Side-chain substitutions in a nanobody directed at ribosomal protein eS24

The starting design is a 118-residue nanobody modelled against strands and a connecting loop of small ribosomal subunit protein eS24 from a Candidatus Bathyarchaeota archaeon. All structures and binding outcomes here come from a computer model's assessment of the interface, and none is measured.

Target sequence: MRWLALKINVISNKRNELLKRNEVIFSISHNGSPTPSRIEVRREIARILKVDAERVYIRKIESVTGAAASIGEAHIYDSQDQAEIIEPEHIIRRNTQQNKGG

Starting nanobody: QVQLQESGGGLVQAGGSLRLSCAGSGRTLSGFHIAWFRQAPGKEREFVSSIFPRYNFPVYRDSVKGRFTIARDNAANAVYLQMNSLKPEDTAVYYCAAQLPSEKPMYWGQGTQVTVSS

Predicted structure:
Amino acid sequence: MRWLALKINVISNKRNELLKRNEVIFSISHNGSPTPSRIEVRREIARILKVDAERVYIRKIESVTGAAASIGEAHIYDSQDQAEIIEPEHIIRRNTQQNKGG
Amino acid sequence: QVQLQESGGGLVQAGGSLRLSCAGSGRTLSGFHIAWFRQAPGKEREFVSSIFPRYNFPVYRDSVKGRFTIARDNAANAVYLQMNSLKPEDTAVYYCAAQLPSEKPMYWGQGTQVTVSS
Repeated sequence: MRWLALKINVISNKRNELLKRNEVIFSISHNGSPTPSRIEVRREIARILKVDAERVYIRKIESVTGAAASIGEAHIYDSQDQAEIIEPEHIIRRNTQQNKGG
Repeated sequence: QVQLQESGGGLVQAGGSLRLSCAGSGRTLSGFHIAWFRQAPGKEREFVSSIFPRYNFPVYRDSVKGRFTIARDNAANAVYLQMNSLKPEDTAVYYCAAQLPSEKPMYWGQGTQVTVSS
């Protein structure tokens, strides 16, 4: 099965005006595929919500062993500059590193 | 350590309902991913439903969506699986499992038999 087996659904999308961000909860349906990478999820969330990827920061993705689904949390800032002020550095690094898994 | 005890299984006619309970002891279940799995004779164990500790977010396999509902009751230290519109293909031993986020191992209950007759 190719990329089409992956499905991300936005569960909630709350606005935080003080931090100039949207706080998103989403689910991932794996349908037998491996859990997608953080970079793939970031790109897909950005595509679904029609925002630039550099505004999206994936906080956490959790799954249960043997389950066909995961749940995650993302922050979508109004700008990359706003994210650099507010988002913890380690979260920024995990969302912006390419080909640097380990 | 956490110990899990399933209950609520039994024999029911197709179209009927059952509520399974997963009671925890030794530790509160509030911080655990709680999942239900099932295994029919001669088949592999398969995922049914789970409820995540954050946001109490439920997940269901496609074949049970709309028929089964999972819910957490922290006051009772339990998780329930309400099963409606049961079909013969739902016949299986149902297992409750608990896993702390990003942690192994999984803790398993002993299972409860659900039999749906046509």

Numbering is sequential along each chain. The binder's CDR2 covers the strands: F52, Y55 and F57 lie across a patch that includes target I11, I25 and I71, while R54 and Y55 engage target E73. In CDR1, H33 hydrogen-bonds to target E62. The target loop from S63 to A68 meets framework residues F37 and F47, together with Q99 and M106 of CDR3. Each round alters the baseline, meaning the best design so far.

Round 1 introduces R54Y/Y55L/Q99T/K104E, and the variant is predicted to bind more weakly. In the baseline, R54 forms a salt bridge with target E73, Y55 hydrogen-bonds to the same glutamate, and Q99 hydrogen-bonds to target T65. Losing the charge and the hydroxyl while shortening residue 99 could undo these links. The variant has no reliable placement on the target, so here, as wherever that happens, the explanation is inferred from the old contacts.

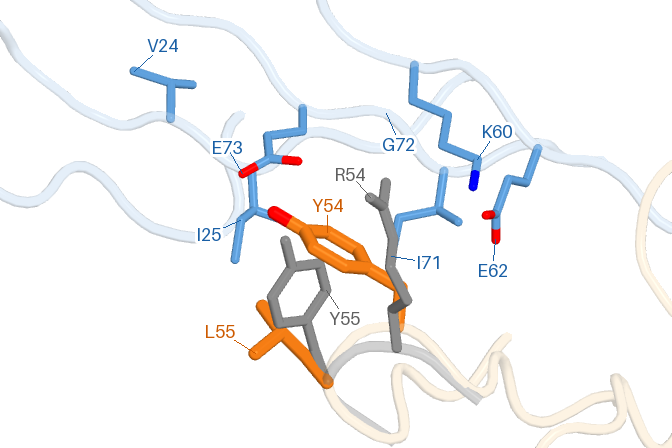
R54Y and Y55L overlaid on the baseline pose near target I25, K60 and E73, with old side chains gray, new ones orange and target residues blue. The close-ups each come from a single predicted structure, whose polar contacts are dashed; some don't hold up in repeat predictions, and the text doesn't count them.

Round 2, H33N/M106A, also gives weaker predicted binding, leaving the starting design in place. Binder H33 contacts target E62, S63 and V64, and M106 rests against target T65. Two smaller side chains may cover this stretch less well, although the new arrangement is uncertain and neither can be blamed alone.

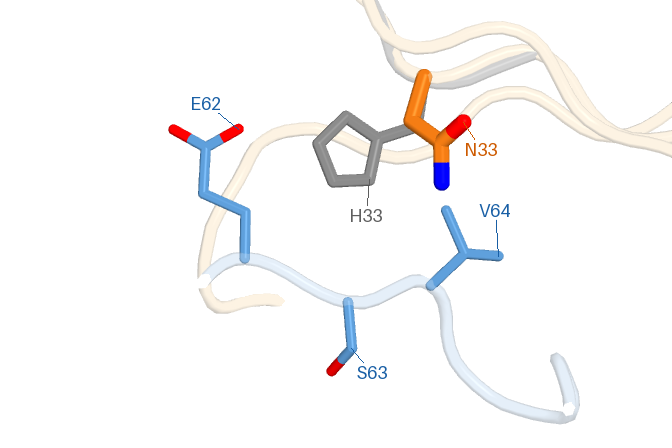
H33N overlaid on the baseline pose beside target E62, S63 and V64.

With S50T/F57Y/S102F, the round 3 design is predicted to bind more tightly and becomes the baseline. Y57 keeps the ring's contacts with target I11, S27 and I71 and adds a hydrogen bond to target N9, a natural role for tyrosine at the polar edge of a hydrophobic patch. Neither serine has a stable contact, whereas T50 grazes target V64 and F102 lies against target K60 and E62, whose aliphatic stems can support a ring. Binder H33 loses some packing against target E62 and S63, but the additions together appear to outweigh this.

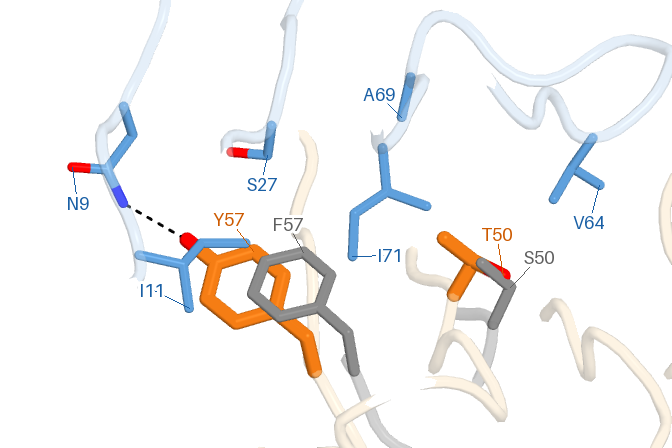
F57Y and S50T with target N9, I11, S27, V64 and I71.

Round 4 makes H33Y/Y57F, and predicted binding weakens. Phenylalanine lacks the hydroxyl that reaches target N9, and tyrosine may be too bulky for the place H33 occupies beside target E62 and V64. The model does not settle the new contacts, and either change could be responsible.

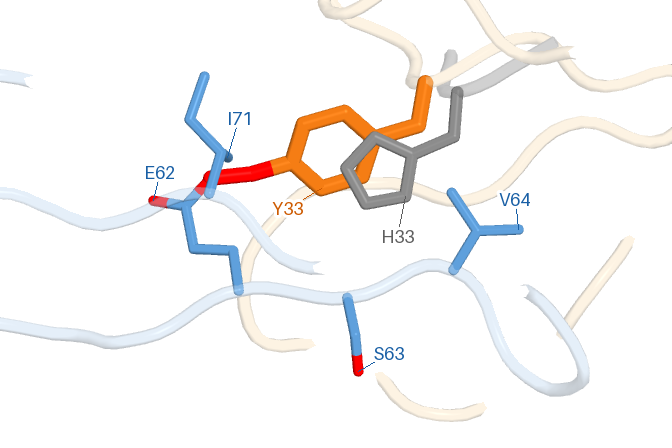
H33Y beside target E62, S63, V64 and I71.

The round 5 variant, H33N/T50K/Y55W, is predicted to bind far more weakly. Its pose is unresolved, but lysine would bring a long, charged chain to where T50 just reaches the nonpolar target V64. Tryptophan may also be unable to match Y55, which touches target I25 and I71 while hydrogen-bonding to E73.

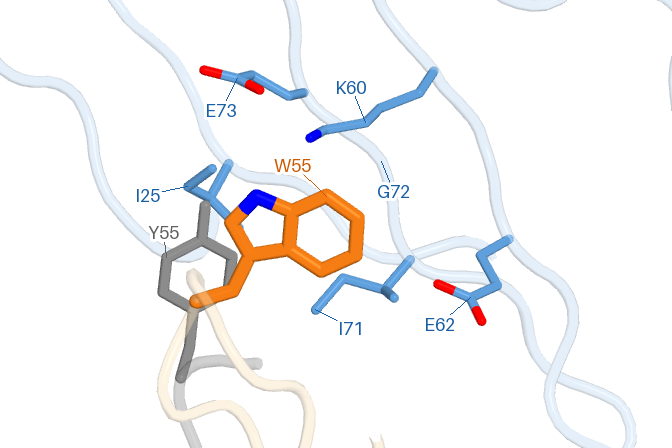
Y55W among target I25, K60, I71 and E73.

Much weaker binding is also predicted in round 6, for F52I/R54G/Q99S. Binder F52 spans target E62, V64, S70 and I71, R54 pairs with target E73, and Q99 bonds to both the backbone and side chain of target T65. Every replacement is smaller, so the variant probably loses support in all these places, consistent with its lack of a clear bound position.

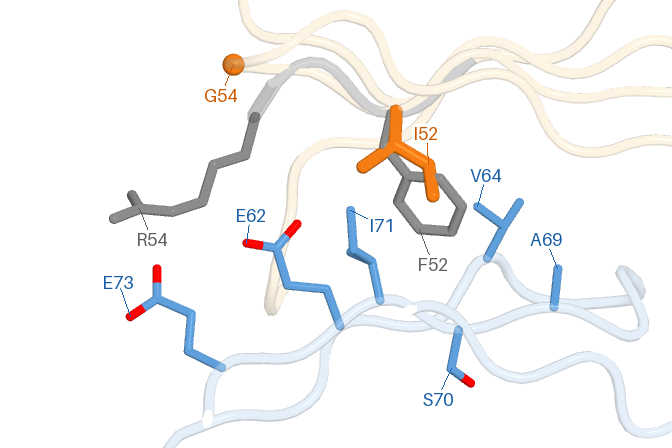
F52I and R54G overlaid on the baseline pose near target E62, V64, I71 and E73.

In round 7, T50S/F102W is predicted to bind more weakly. Serine lacks the methyl group that may give T50 its light contact with target V64, and tryptophan may fit less well than F102 against target K60 and E62. With no dependable structure, both remain conjectures.

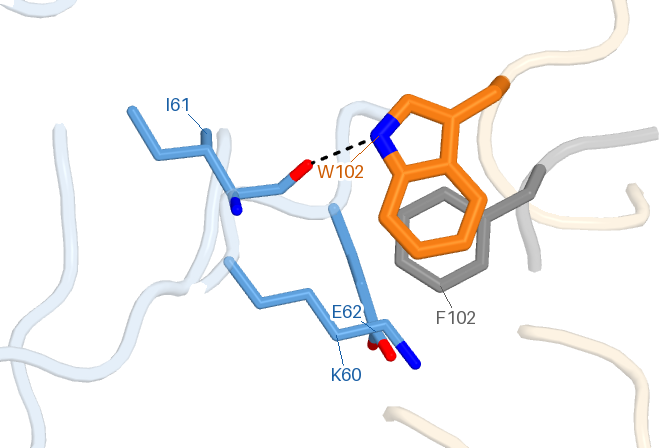
F102W next to target K60, I61 and E62.

Round 8 combines R54Y/Y55G/Y57W, and predicted binding falls sharply. The salt bridge and hydrogen bond to target E73 depend on two of the side chains removed, and the bond to target N9 on the third. The new aromatic rings apparently do not compensate, though where they would lie is unclear.

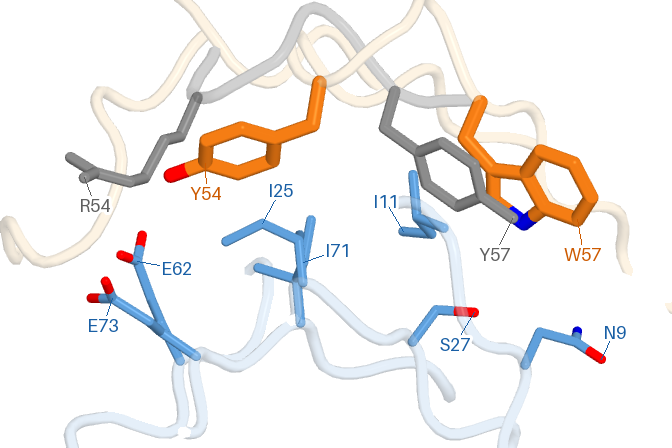
Y57W and R54Y with target N9, I11, I71 and E73.

F52I/Y57K/V59S, in round 9, is predicted to bind much more weakly. The baseline's two rings meet on target I71, and V59 touches target A69. Exchanging them for a branched chain, a charge and a small polar group plausibly spoils this largely hydrophobic face, and no convincing complex emerges.

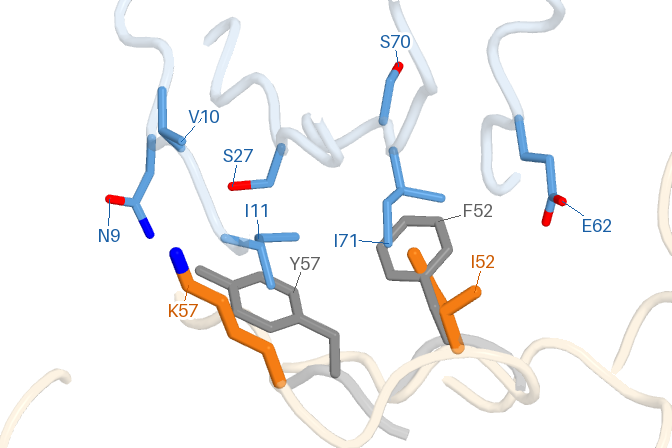
F52I and Y57K overlaid on the baseline pose near target N9, I11, E62 and I71.

Round 10 brings Y57F/F102S/M106V, with far weaker predicted binding. Two substitutions reverse changes from round 3, removing the hydroxyl at target N9 and the ring over target K60 and E62. The third shortens the side chain against target T65. These losses may accumulate, although the variant's own contacts cannot be assigned.

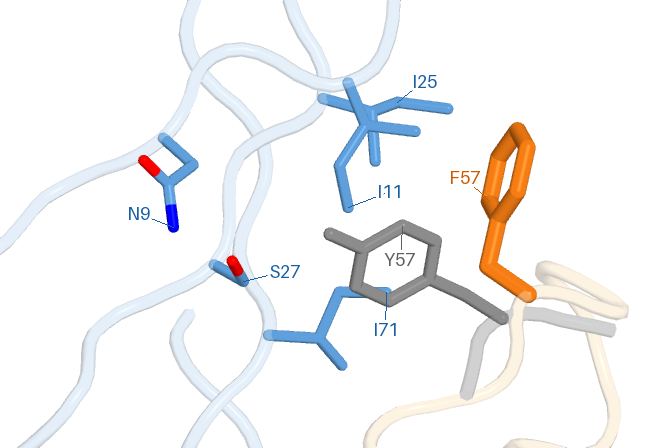
Y57F with target N9, I11, I25, S27 and I71.

For F52I/R54Y/Y57H/P101T in round 11, the prediction is again much weaker binding, so the round 3 design remains the baseline. Binder P101 only brushes target E62, whereas the CDR2 residues cover target I71 and bond to E73 and N9. Their replacement seems the likelier cause, but the pose is uncertain, and removing proline could also loosen CDR3.

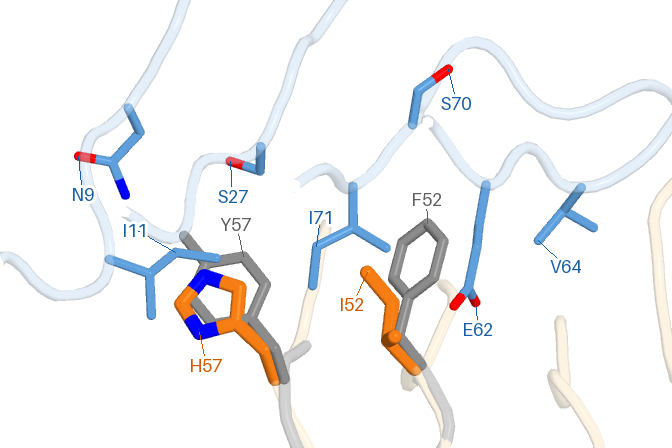
F52I and Y57H overlaid on the baseline pose near target N9, I11, V64 and I71.

Round 12 introduces H33N/P53I/V59L/M106L, which is predicted to bind far more tightly and is carried forward. L59 keeps valine's contact with target A69 and extends to S27, suggesting that the longer chain fills spare room. N33 preserves the hydrogen bond to target E62 and the contact with V64. L106 only skims target V64 and T65, where methionine rests against T65, and residue 53 has no stable contact before or after. These modest differences do not fully explain so large a gain. H33N also appears in rounds 2 and 5, so those results probably reflect the substitutions accompanying it.

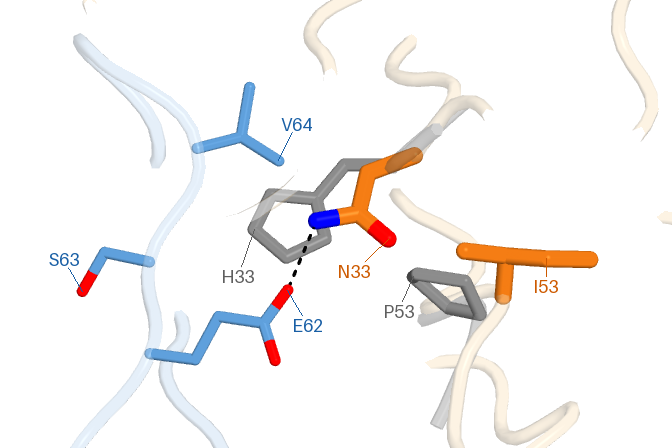
H33N and P53I with target E62, S63 and V64.

In round 13, F32Y/P58A tightens predicted binding further and gives the new baseline. Neither position steadily touches the target in either design, so contacts offer no explanation. An indirect effect on loop shape is possible, since residue 32 adjoins binder N33 and residue 58 lies between binder Y57 and L59.

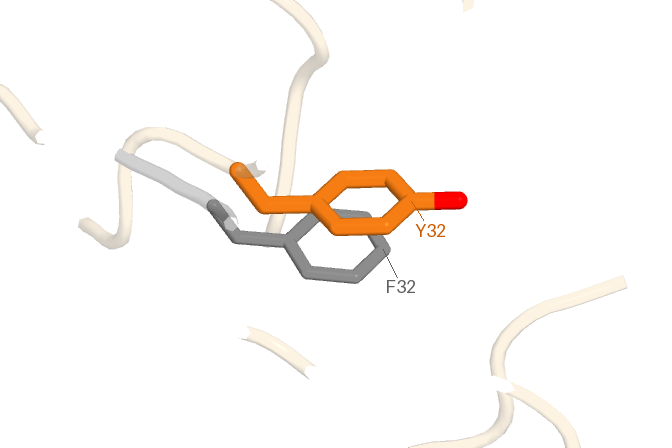
F32Y, with no target residue near enough to be drawn.

Round 14 makes T50Y/F52V/L106T, and the result is predicted to bind far more weakly. Binder F52 now contacts target E62, S63, V64, S70 and I71, an area valine is unlikely to cover. T50 and L106 lie at the fringe of target V64, where tyrosine might crowd the loop and threonine might fall short. The model gives no firm placement against which to check this.

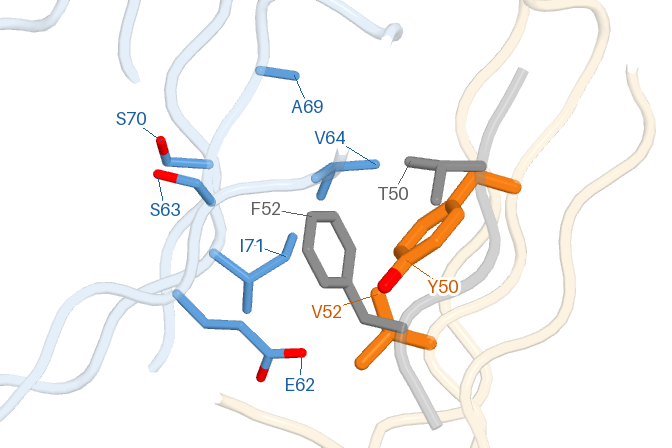
F52V and T50Y near target E62, V64, A69 and I71.

The round 15 design, T50S/L59V/Q99E/P105Y, is predicted to bind more weakly. S50 still grazes target V64, E99 retains the hydrogen bonds to target T65, and residue 105 remains without a stable contact. The visible loss is that V59 touches target A69 but no longer reaches S27, mirroring round 12. This supports leucine at 59 without isolating its effect, since the new charge at 99 may also carry a cost.

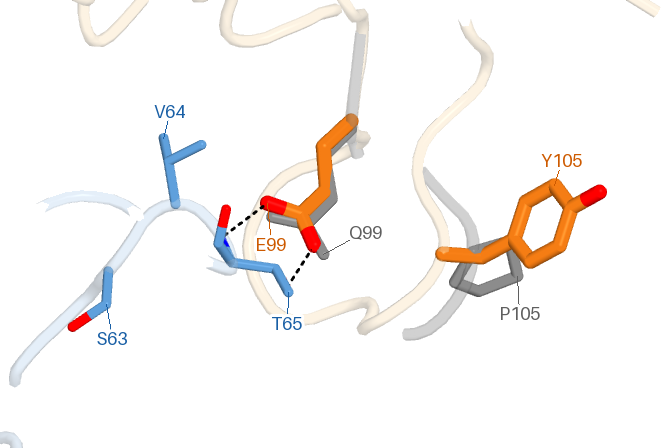
Q99E and P105Y with target S63, V64 and T65.

Round 16 applies R54A/Q99T/P101E/F102K, and predicted binding is much weaker. In the baseline, R54 forms salt bridges with target E62 and E73 despite the like charge of nearby K60, and alanine can form neither. Glutamate at 101 would sit near target E62 and lysine at 102 near target K60, potentially trading packing for repulsion, while threonine may not reach target T65. The variant's actual contacts are unresolved.

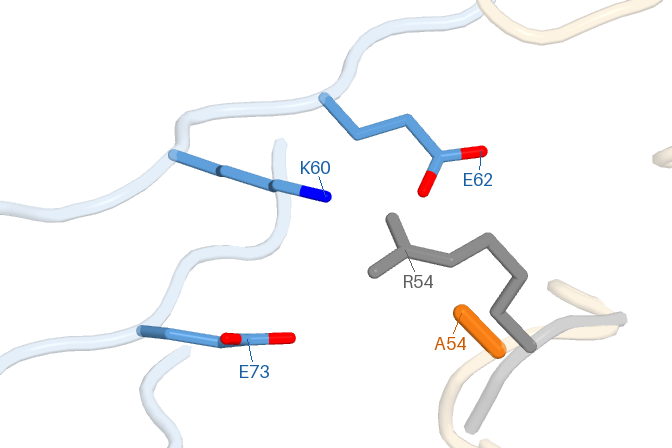
R54A overlaid on the baseline pose beside target K60, E62 and E73.

The best design overall is that of round 13, carrying F32Y/H33N/S50T/P53I/F57Y/P58A/V59L/S102F/M106L. It is predicted to bind far more tightly than the starting nanobody, and its interface is modelled with moderate confidence.

Final nanobody: QVQLQESGGGLVQAGGSLRLSCAGSGRTLSGYNIAWFRQAPGKEREFVSTIFIRYNYALYRDSVKGRFTIARDNAANAVYLQMNSLKPEDTAVYYCAAQLPFEKPLYWGQGTQVTVSS

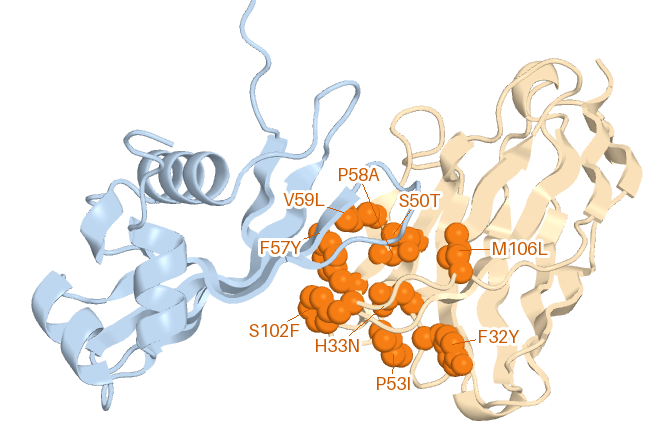
The whole final complex, with the target pale blue, the binder pale orange and side chains that differ from the start as orange spheres.

Because every round changes several residues, the preferences of this target are inferred from combinations. The predictions favor an aromatic CDR2 face around target I71, with phenylalanine at binder position 52 and tyrosines at 55 and 57, whose hydroxyls reach target E73 and N9. They favor arginine at 54 to pair with target E62 and E73, and leucine at 59 to span target S27 and A69. Around target E62, they suit a compact hydrogen-bonding residue at 33, proline at 101 and phenylalanine at 102. The target loop is held by binder Q99, F37 and F47, with a small residue such as threonine at 50. Replacing the CDR2 prolines accompanies predicted gains, for reasons the contacts do not reveal. The changes to avoid, on these predictions, are an aliphatic residue at 52, a long or bulky one at 50, and loss of the charge at 54 or the tyrosines at 55 and 57.